The surface this nanobody covers is mostly a set of β-strands, with a few adjoining loop residues, on a C-type lysozyme inhibitor domain-containing protein from Methylopila. All structures and outcomes here are computed, and none comes from an assay.

Target: MRRFAKGLVALAAVAGSGCAADVRPSLSPSAELADPVRYACNDGSFLSVRFQGDAADVTMVDGEKARLSRLRATSGVRYAADGYDLWSQGDTATWTAKGSPATACLAT

Starting nanobody: QVQLVESGGGSVQPGGSLRLSCVVSGYIPSDAFIGWFRQVPGKGLEWVSGINRGDGKAYYADSVKGRFTISQDNAKNTVYLQMNSLKPEDTAMYYCAALYLDEDTKLASAYWGKGTQVTVSS

Predicted structure:
Amino acid sequence: MRRFAKGLVALAAVAGSGCAADVRPSLSPSAELADPVRYACNDGSFLSVRFQGDAADVTMVDGEKARLSRLRATSGVRYAADGYDLWSQGDTATWTAKGSPATACLAT
Amino acid sequence: QVQLVESGGGSVQPGGSLRLSCVVSGYIPSDAFIGWFRQVPGKGLEWVSGINRGDGKAYYADSVKGRFTISQDNAKNTVYLQMNSLKPEDTAMYYCAALYLDEDTKLASAYWGKGTQVTVSS
């Protein structure tokens, strides 16, 4: 769950390890009510991610899309499928695409 | 500890120019990404431009391409944003941020500056 508030922008908005170390009670697609989160990544790529509780819908800069399933994580929220891995903590995420090194990403 | 300090903001008329600086102190990896972001009150954060320190490749949002130029001086740990042909819609608080992957944990790290105000008044 992102606390999208004006404060996220100006400071280290630390919704980090505390924001999602748990299973969300709703498993329905109603989580699609959340606005997508856009990430800028340190390899110059971008992601648009819609978090949907137990799934995350990722749209990549080339238009490719992937639906990732939630994994257990000791901190933050983590999703994976088919060689893609998104590990989100607060306003940052680690993104791995098939055959590529992991990248660091920042919510915009 | 890592700190980022922006400077160079101010007020200009439409069509004017400003040069923002982001000075980084503390250790960051040589391939860290340094980005500029801006926020208008009541709106979300908008990515503007970024540069990878390792390969020097620069990136721009479509709204600023051709008008803004990002560059770096690694000897001074400084990233610059040259802003030309400024428009009233460029009015915002501008922040720089450093973004990199921690090698040991594989977690992303981000550090933000406190921002510098840019005002373009007609």

Numbering runs sequentially along each chain, with no antibody scheme. At the start, the binder's CDR3 lies across the strands, CDR1 and CDR2 meet the turn around target N42, and the framework covers target A40, F46, L106 and T108. Each step changes the working design, the best so far, and its replacements are kept only if it ranks higher.

F33→Y, in CDR1, ranks higher and enters the working design. Both rings pack on target N42, but the pose shifts: binder Y59 gains a hydrogen bond to the backbone of target D43, and binder L107 leaves target Q89. The added hydroxyl may suit this polar turn, though it shows no hydrogen bond of its own.

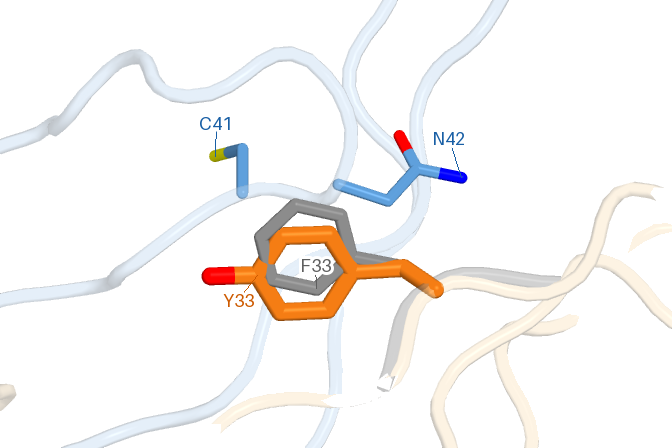
F33→Y beside target C41 and N42, with the old side chain gray, the new one orange and target residues blue. Here and below, any dashes link polar atoms that lie close in one sampled model; only those that persist from model to model count as bonds in the text.

L101→Y, in CDR3, is expected to reduce affinity. Leucine lies against target T94, A102, T103 and A104, whereas tyrosine, in a shifted pose, keeps only T94 and A102. A long, flat ring probably fits these small residues less well.

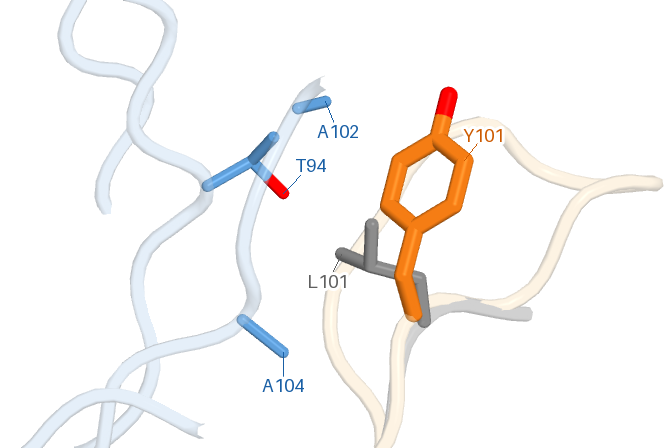
L101→Y with target T94, A102 and A104.

S30→R + L99→K + Y100→S + L101→F ranks far lower. The variant cannot be placed reliably, so its contacts are unknown. Binder S30 and Y100 have little direct contact to lose, making the leucines likelier causes: L99 normally covers target A104, C105 and L106, an unpromising place for a charge.

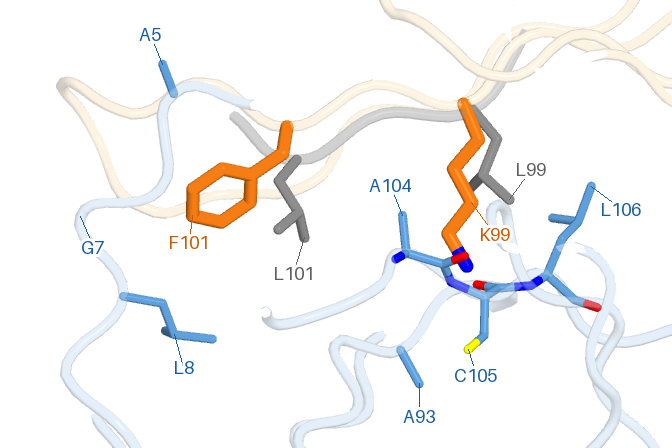
L99→K + L101→F overlaid on the earlier pose, with target residues including A104, C105 and L106.

Y100→W + L107→E, both in CDR3, gives a better predicted binder, and both are carried forward. Position 100 only grazes target A104 with either ring. Binder L107 touches just target W87, while glutamate, in a shifted pose, packs on W87 and Q89 and hydrogen-bonds to S75 and Q89. Reaching these polar partners plausibly explains the gain, though neither replacement is tested alone.

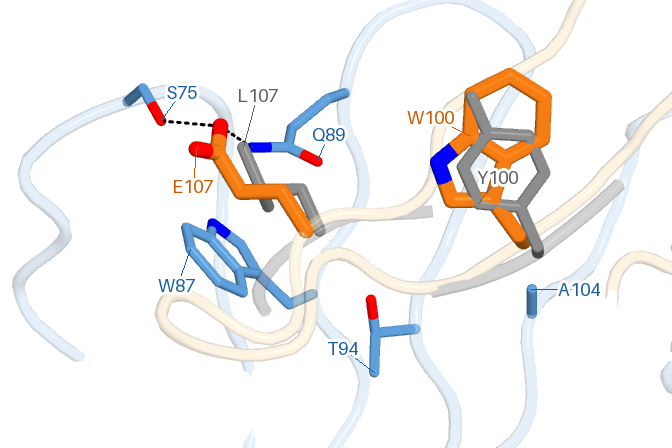
Y100→W + L107→E with target S75, W87, Q89, T94 and A104.

N52→S + K106→G ranks worse. In CDR2, the shorter serine loses asparagine's faint contact with target N42. In CDR3, glycine keeps lysine's backbone hydrogen bond to target T94. Such small differences leave the cause unclear.

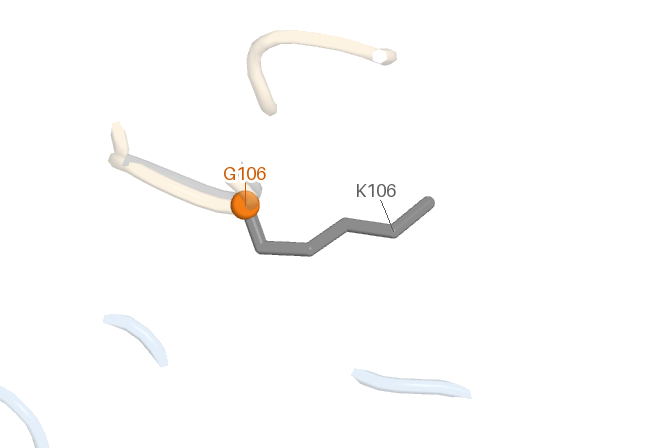
K106→G, with no target residue near enough to draw.

Y33→R + L99→I + L101→I + E107→D is a much poorer predicted binder, with no dependable pose. Even the conservative replacements change shape: isoleucine branches nearer the backbone than leucine, and aspartate may fall short of target S75 and Q89. With the ring against target N42 also gone, no single cause stands out.

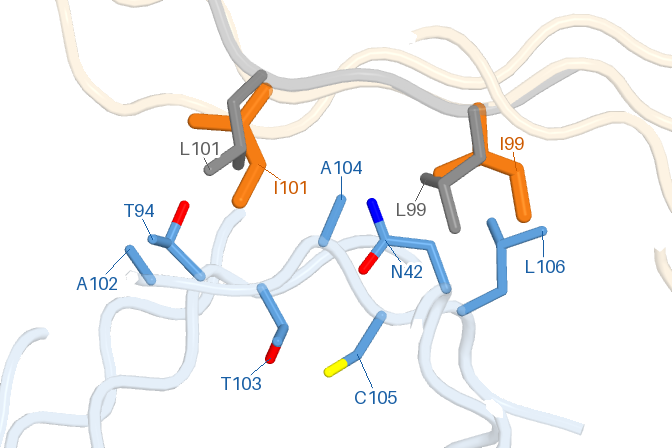
L99→I + L101→I overlaid on the earlier pose, with target N42, T94 and A102 to L106.

A58→T leaves the ranking about the same, so alanine stays. Neither side chain at this CDR2 position makes lasting contact with the target.

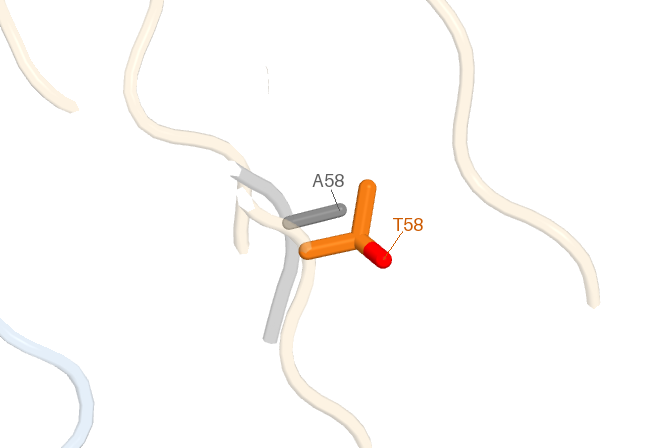
A58→T, with no target residue within drawing range.

With L101→W + T105→I, affinity is expected to fall sharply, and the pose becomes uncertain. Binder T105 only brushes target W87, while L101 is well seated on target T94 and A102 to A104. Tryptophan's bulk is the likelier problem, in line with tyrosine at that site.

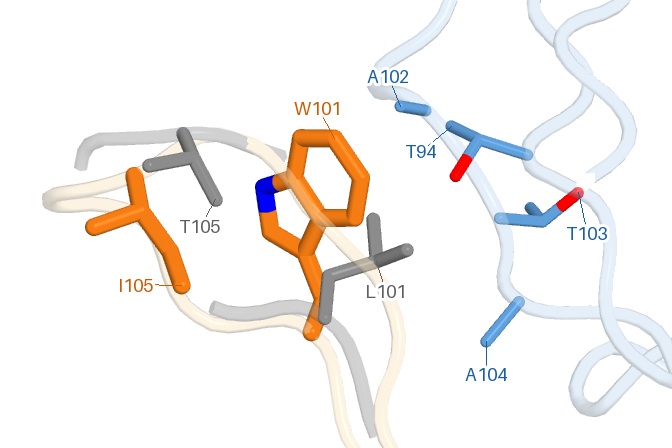
L101→W + T105→I with target T94, A102, T103 and A104.

S109→K, in CDR3, ranks about level and is not kept. Neither residue holds on to the target. Binder L99 picks up target N42 and binder A108 picks up target A93, without a clear benefit.

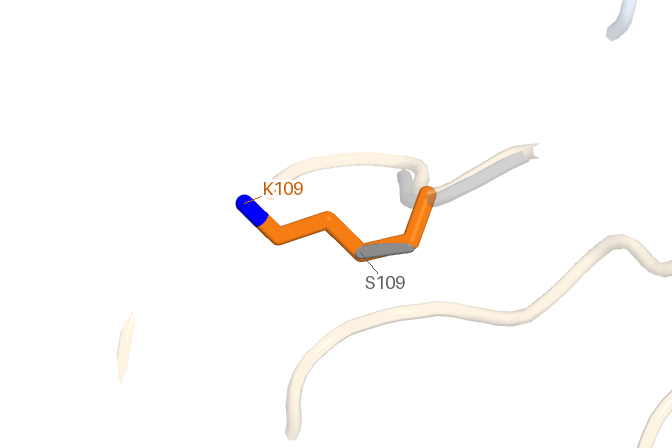
S109→K, with no target residue close enough to show.

Y33→W + L101→T + T105→N + E107→Q ranks much worse. Tryptophan still packs on target N42, but the smaller threonine only skims the patch that L101 covers. Binder position 105 loses its light touch on target W87, and glutamine at 107 keeps the hydrogen bond to target Q89 while losing S75 and the packing on W87 and Q89. Weaker contact at several CDR3 sites probably adds up.

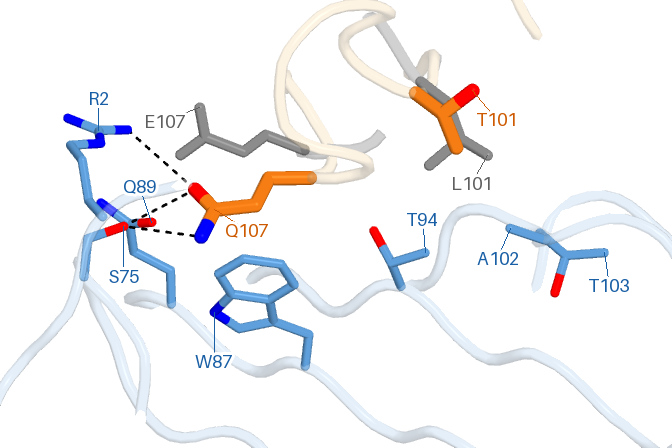
L101→T + E107→Q with target residues including S75, W87, Q89, T94 and A102.

Y59→D + A97→Y makes a poorer predicted binder. In CDR2, the ring lying on target D43 and G44 gives way to an aspartate that just reaches N42 and may be repelled by D43. At the base of CDR3, the new tyrosine packs on target L106, which alanine hardly touches, but binder W112 loses that same contact. Binder L99 gains packing and a backbone hydrogen bond with target N42, apparently too little to compensate.

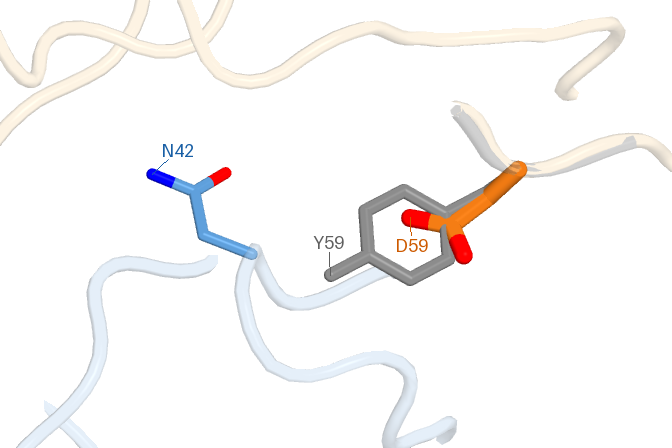
Y59→D beside target N42.

Y33→F, restoring the starting residue, ranks far lower. Both rings pack on target N42, so the contacts do not explain the size of the drop. The hydroxyl is the only chemical difference, and tyrosine now comes out ahead in two backgrounds.

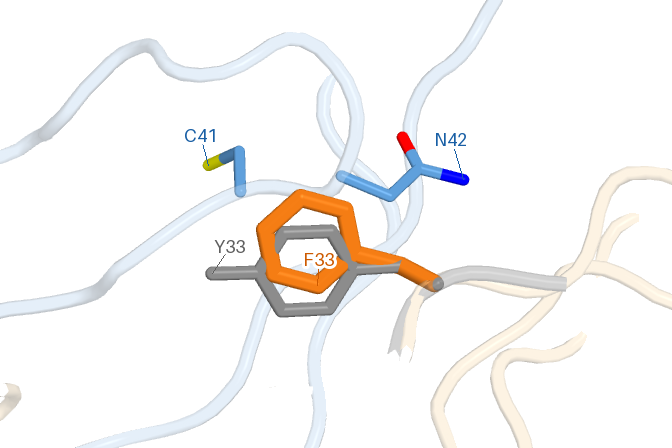
Y33→F beside target C41 and N42.

I28→V + E103→K + K106→G + S109→K is expected to enhance affinity, and all four join the working design. Binder positions 28 and 103 stay clear of the target, G106 keeps the backbone bond to target T94, and K109 brushes target T92. Binder N52 gains a hydrogen bond to the backbone of target N42, while L99 and A108 gain the contacts seen with S109→K alone. A change in loop shape or charge may be responsible, but no one replacement can be credited.

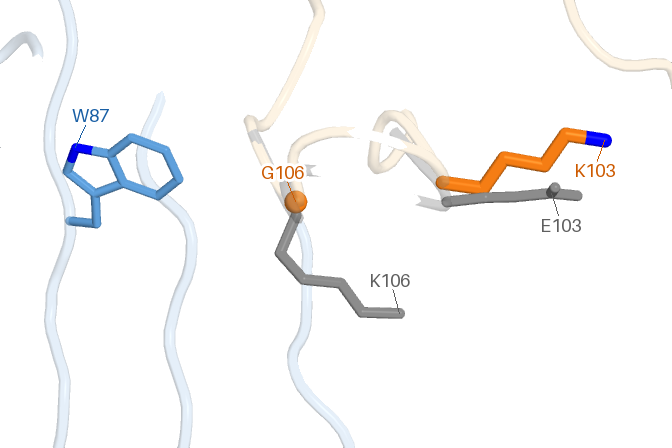
E103→K + K106→G near target W87.

L99→K + A110→V ranks far worse. The binder takes a different pose, in which lysine abandons target N42, A104, C105 and L106 to pack on T108 and hydrogen-bond to the backbone of A107. Valine, in CDR3, adds target A40 and T108 to alanine's contact with L106. A charge on the hydrophobic patch may drive the move, although the larger valine could contribute.

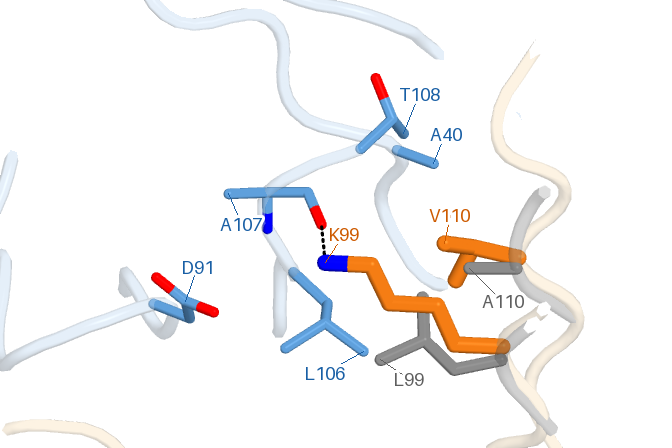
L99→K + A110→V with target A40, D91, L106, A107 and T108.

Y33→A is predicted to reduce affinity. Alanine still touches target N42, but binder N52 and Y59 lose their hydrogen bonds to the backbone of that turn, and binder A110 leaves target L106. New contacts from binder L99, E107 and A108, to target N42, S75 and T92 respectively, do not make up for this. Tyrosine may help hold its neighbours in place.

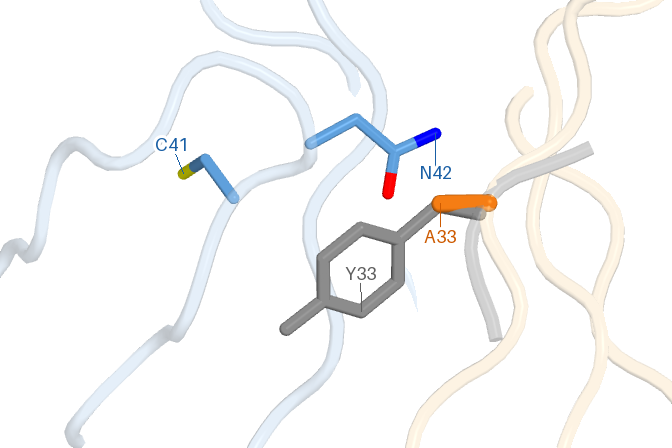
Y33→A beside target C41 and N42.

After G106→S the ranking is essentially unchanged, and glycine stays. Serine makes the same hydrogen bond to target T94 as glycine and lysine do, since that bond uses the binder's backbone.

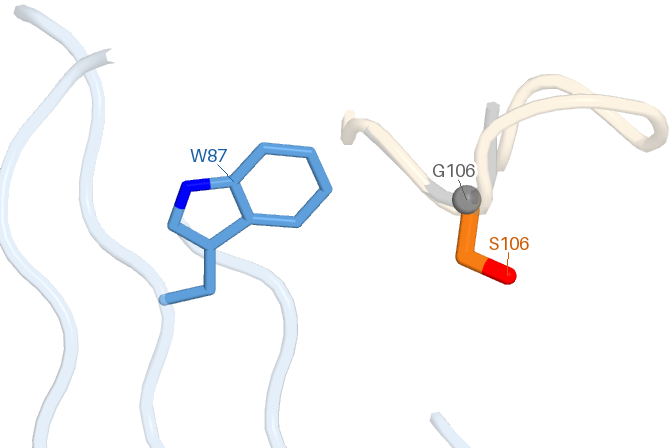
G106→S near target W87.

Y33→W + A97→R + T105→N + Y111→F ranks much lower and yields no trustworthy pose. The three CDR3 residues replaced have little or no target contact. Enlarging the ring at target N42, or putting a long, charged arginine beside target L106, could each disturb the fit.

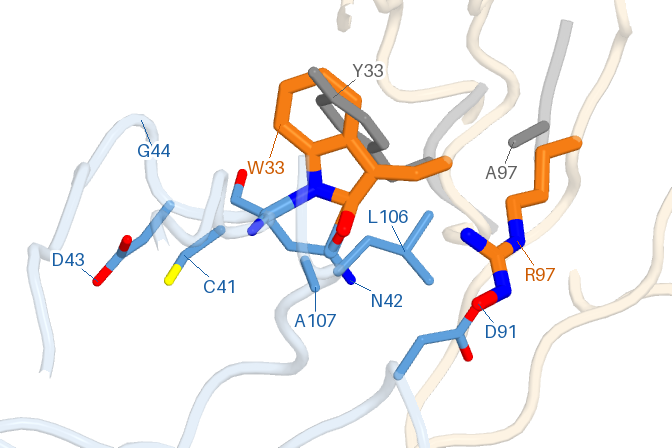
Y33→W + A97→R with target residues including N42, D43, D91 and L106.

L101→W + G106→M + E107→L + A110→T is a far poorer predicted binder, and its placement is unresolved. It again puts bulk at binder position 101, removes the side chain that hydrogen-bonds to target Q89, and sets a polar group by target L106. Their separate effects are unknown.

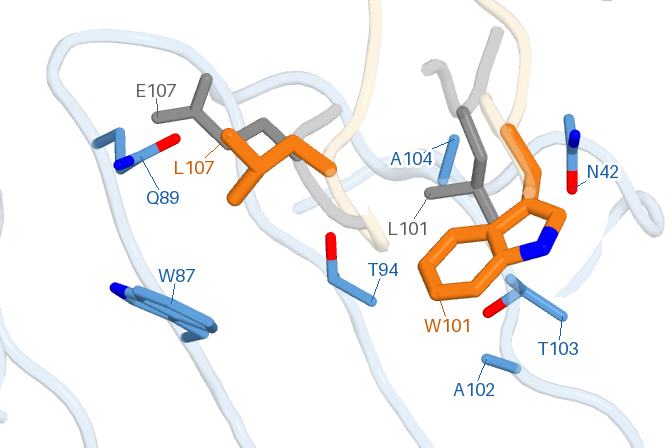
L101→W + E107→L with target residues including W87, Q89, T94 and A102 to A104.

The best design overall carries I28→V + F33→Y + Y100→W + E103→K + K106→G + L107→E + S109→K. It ranks far higher than the start, and its interface is predicted with confidence.

Final nanobody: QVQLVESGGGSVQPGGSLRLSCVVSGYVPSDAYIGWFRQVPGKGLEWVSGINRGDGKAYYADSVKGRFTISQDNAKNTVYLQMNSLKPEDTAMYYCAALWLDKDTGEAKAYWGKGTQVTVSS

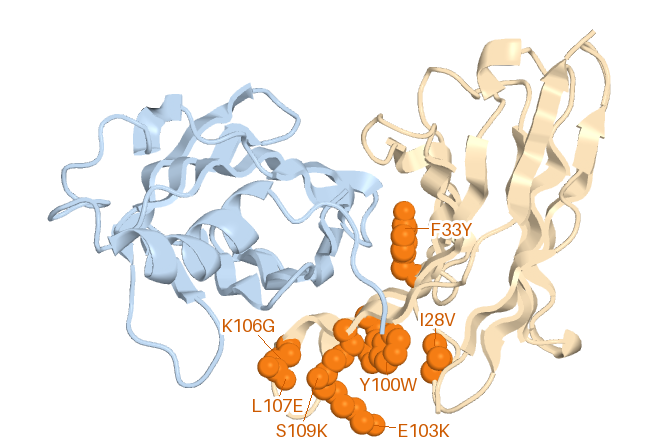
The final complex, with the target pale blue, the binder pale orange and the side chains that differ from the start as orange spheres.

On the strands of this target, the predictions favor medium-sized hydrophobic side chains: binder L99 over target A104 to L106, and L101 over target T94 and A102 to A104. Every variant replacing either ranks lower, though only L101→Y is tested alone. At the target's N42 turn they favor tyrosine at binder position 33, supported by N52 and Y59 bonding to the target backbone. Beside target W87 and Q89, they favor glutamate at 107, on evidence from combined replacements.

The backbones of binder residues 106 and 108 bond to target T94, and 108 also to T92, with glycine or serine serving equally at 106. Framework F37, L45, W47 and W112, never varied, cover target A40, F46, L106 and T108. Binder positions 58 and 109 tolerate the replacements tried. The predictions argue against phenylalanine or alanine at 33 and aromatic bulk at 101, and, less directly, against charge at 99, aspartate at 59 and large residues at 97.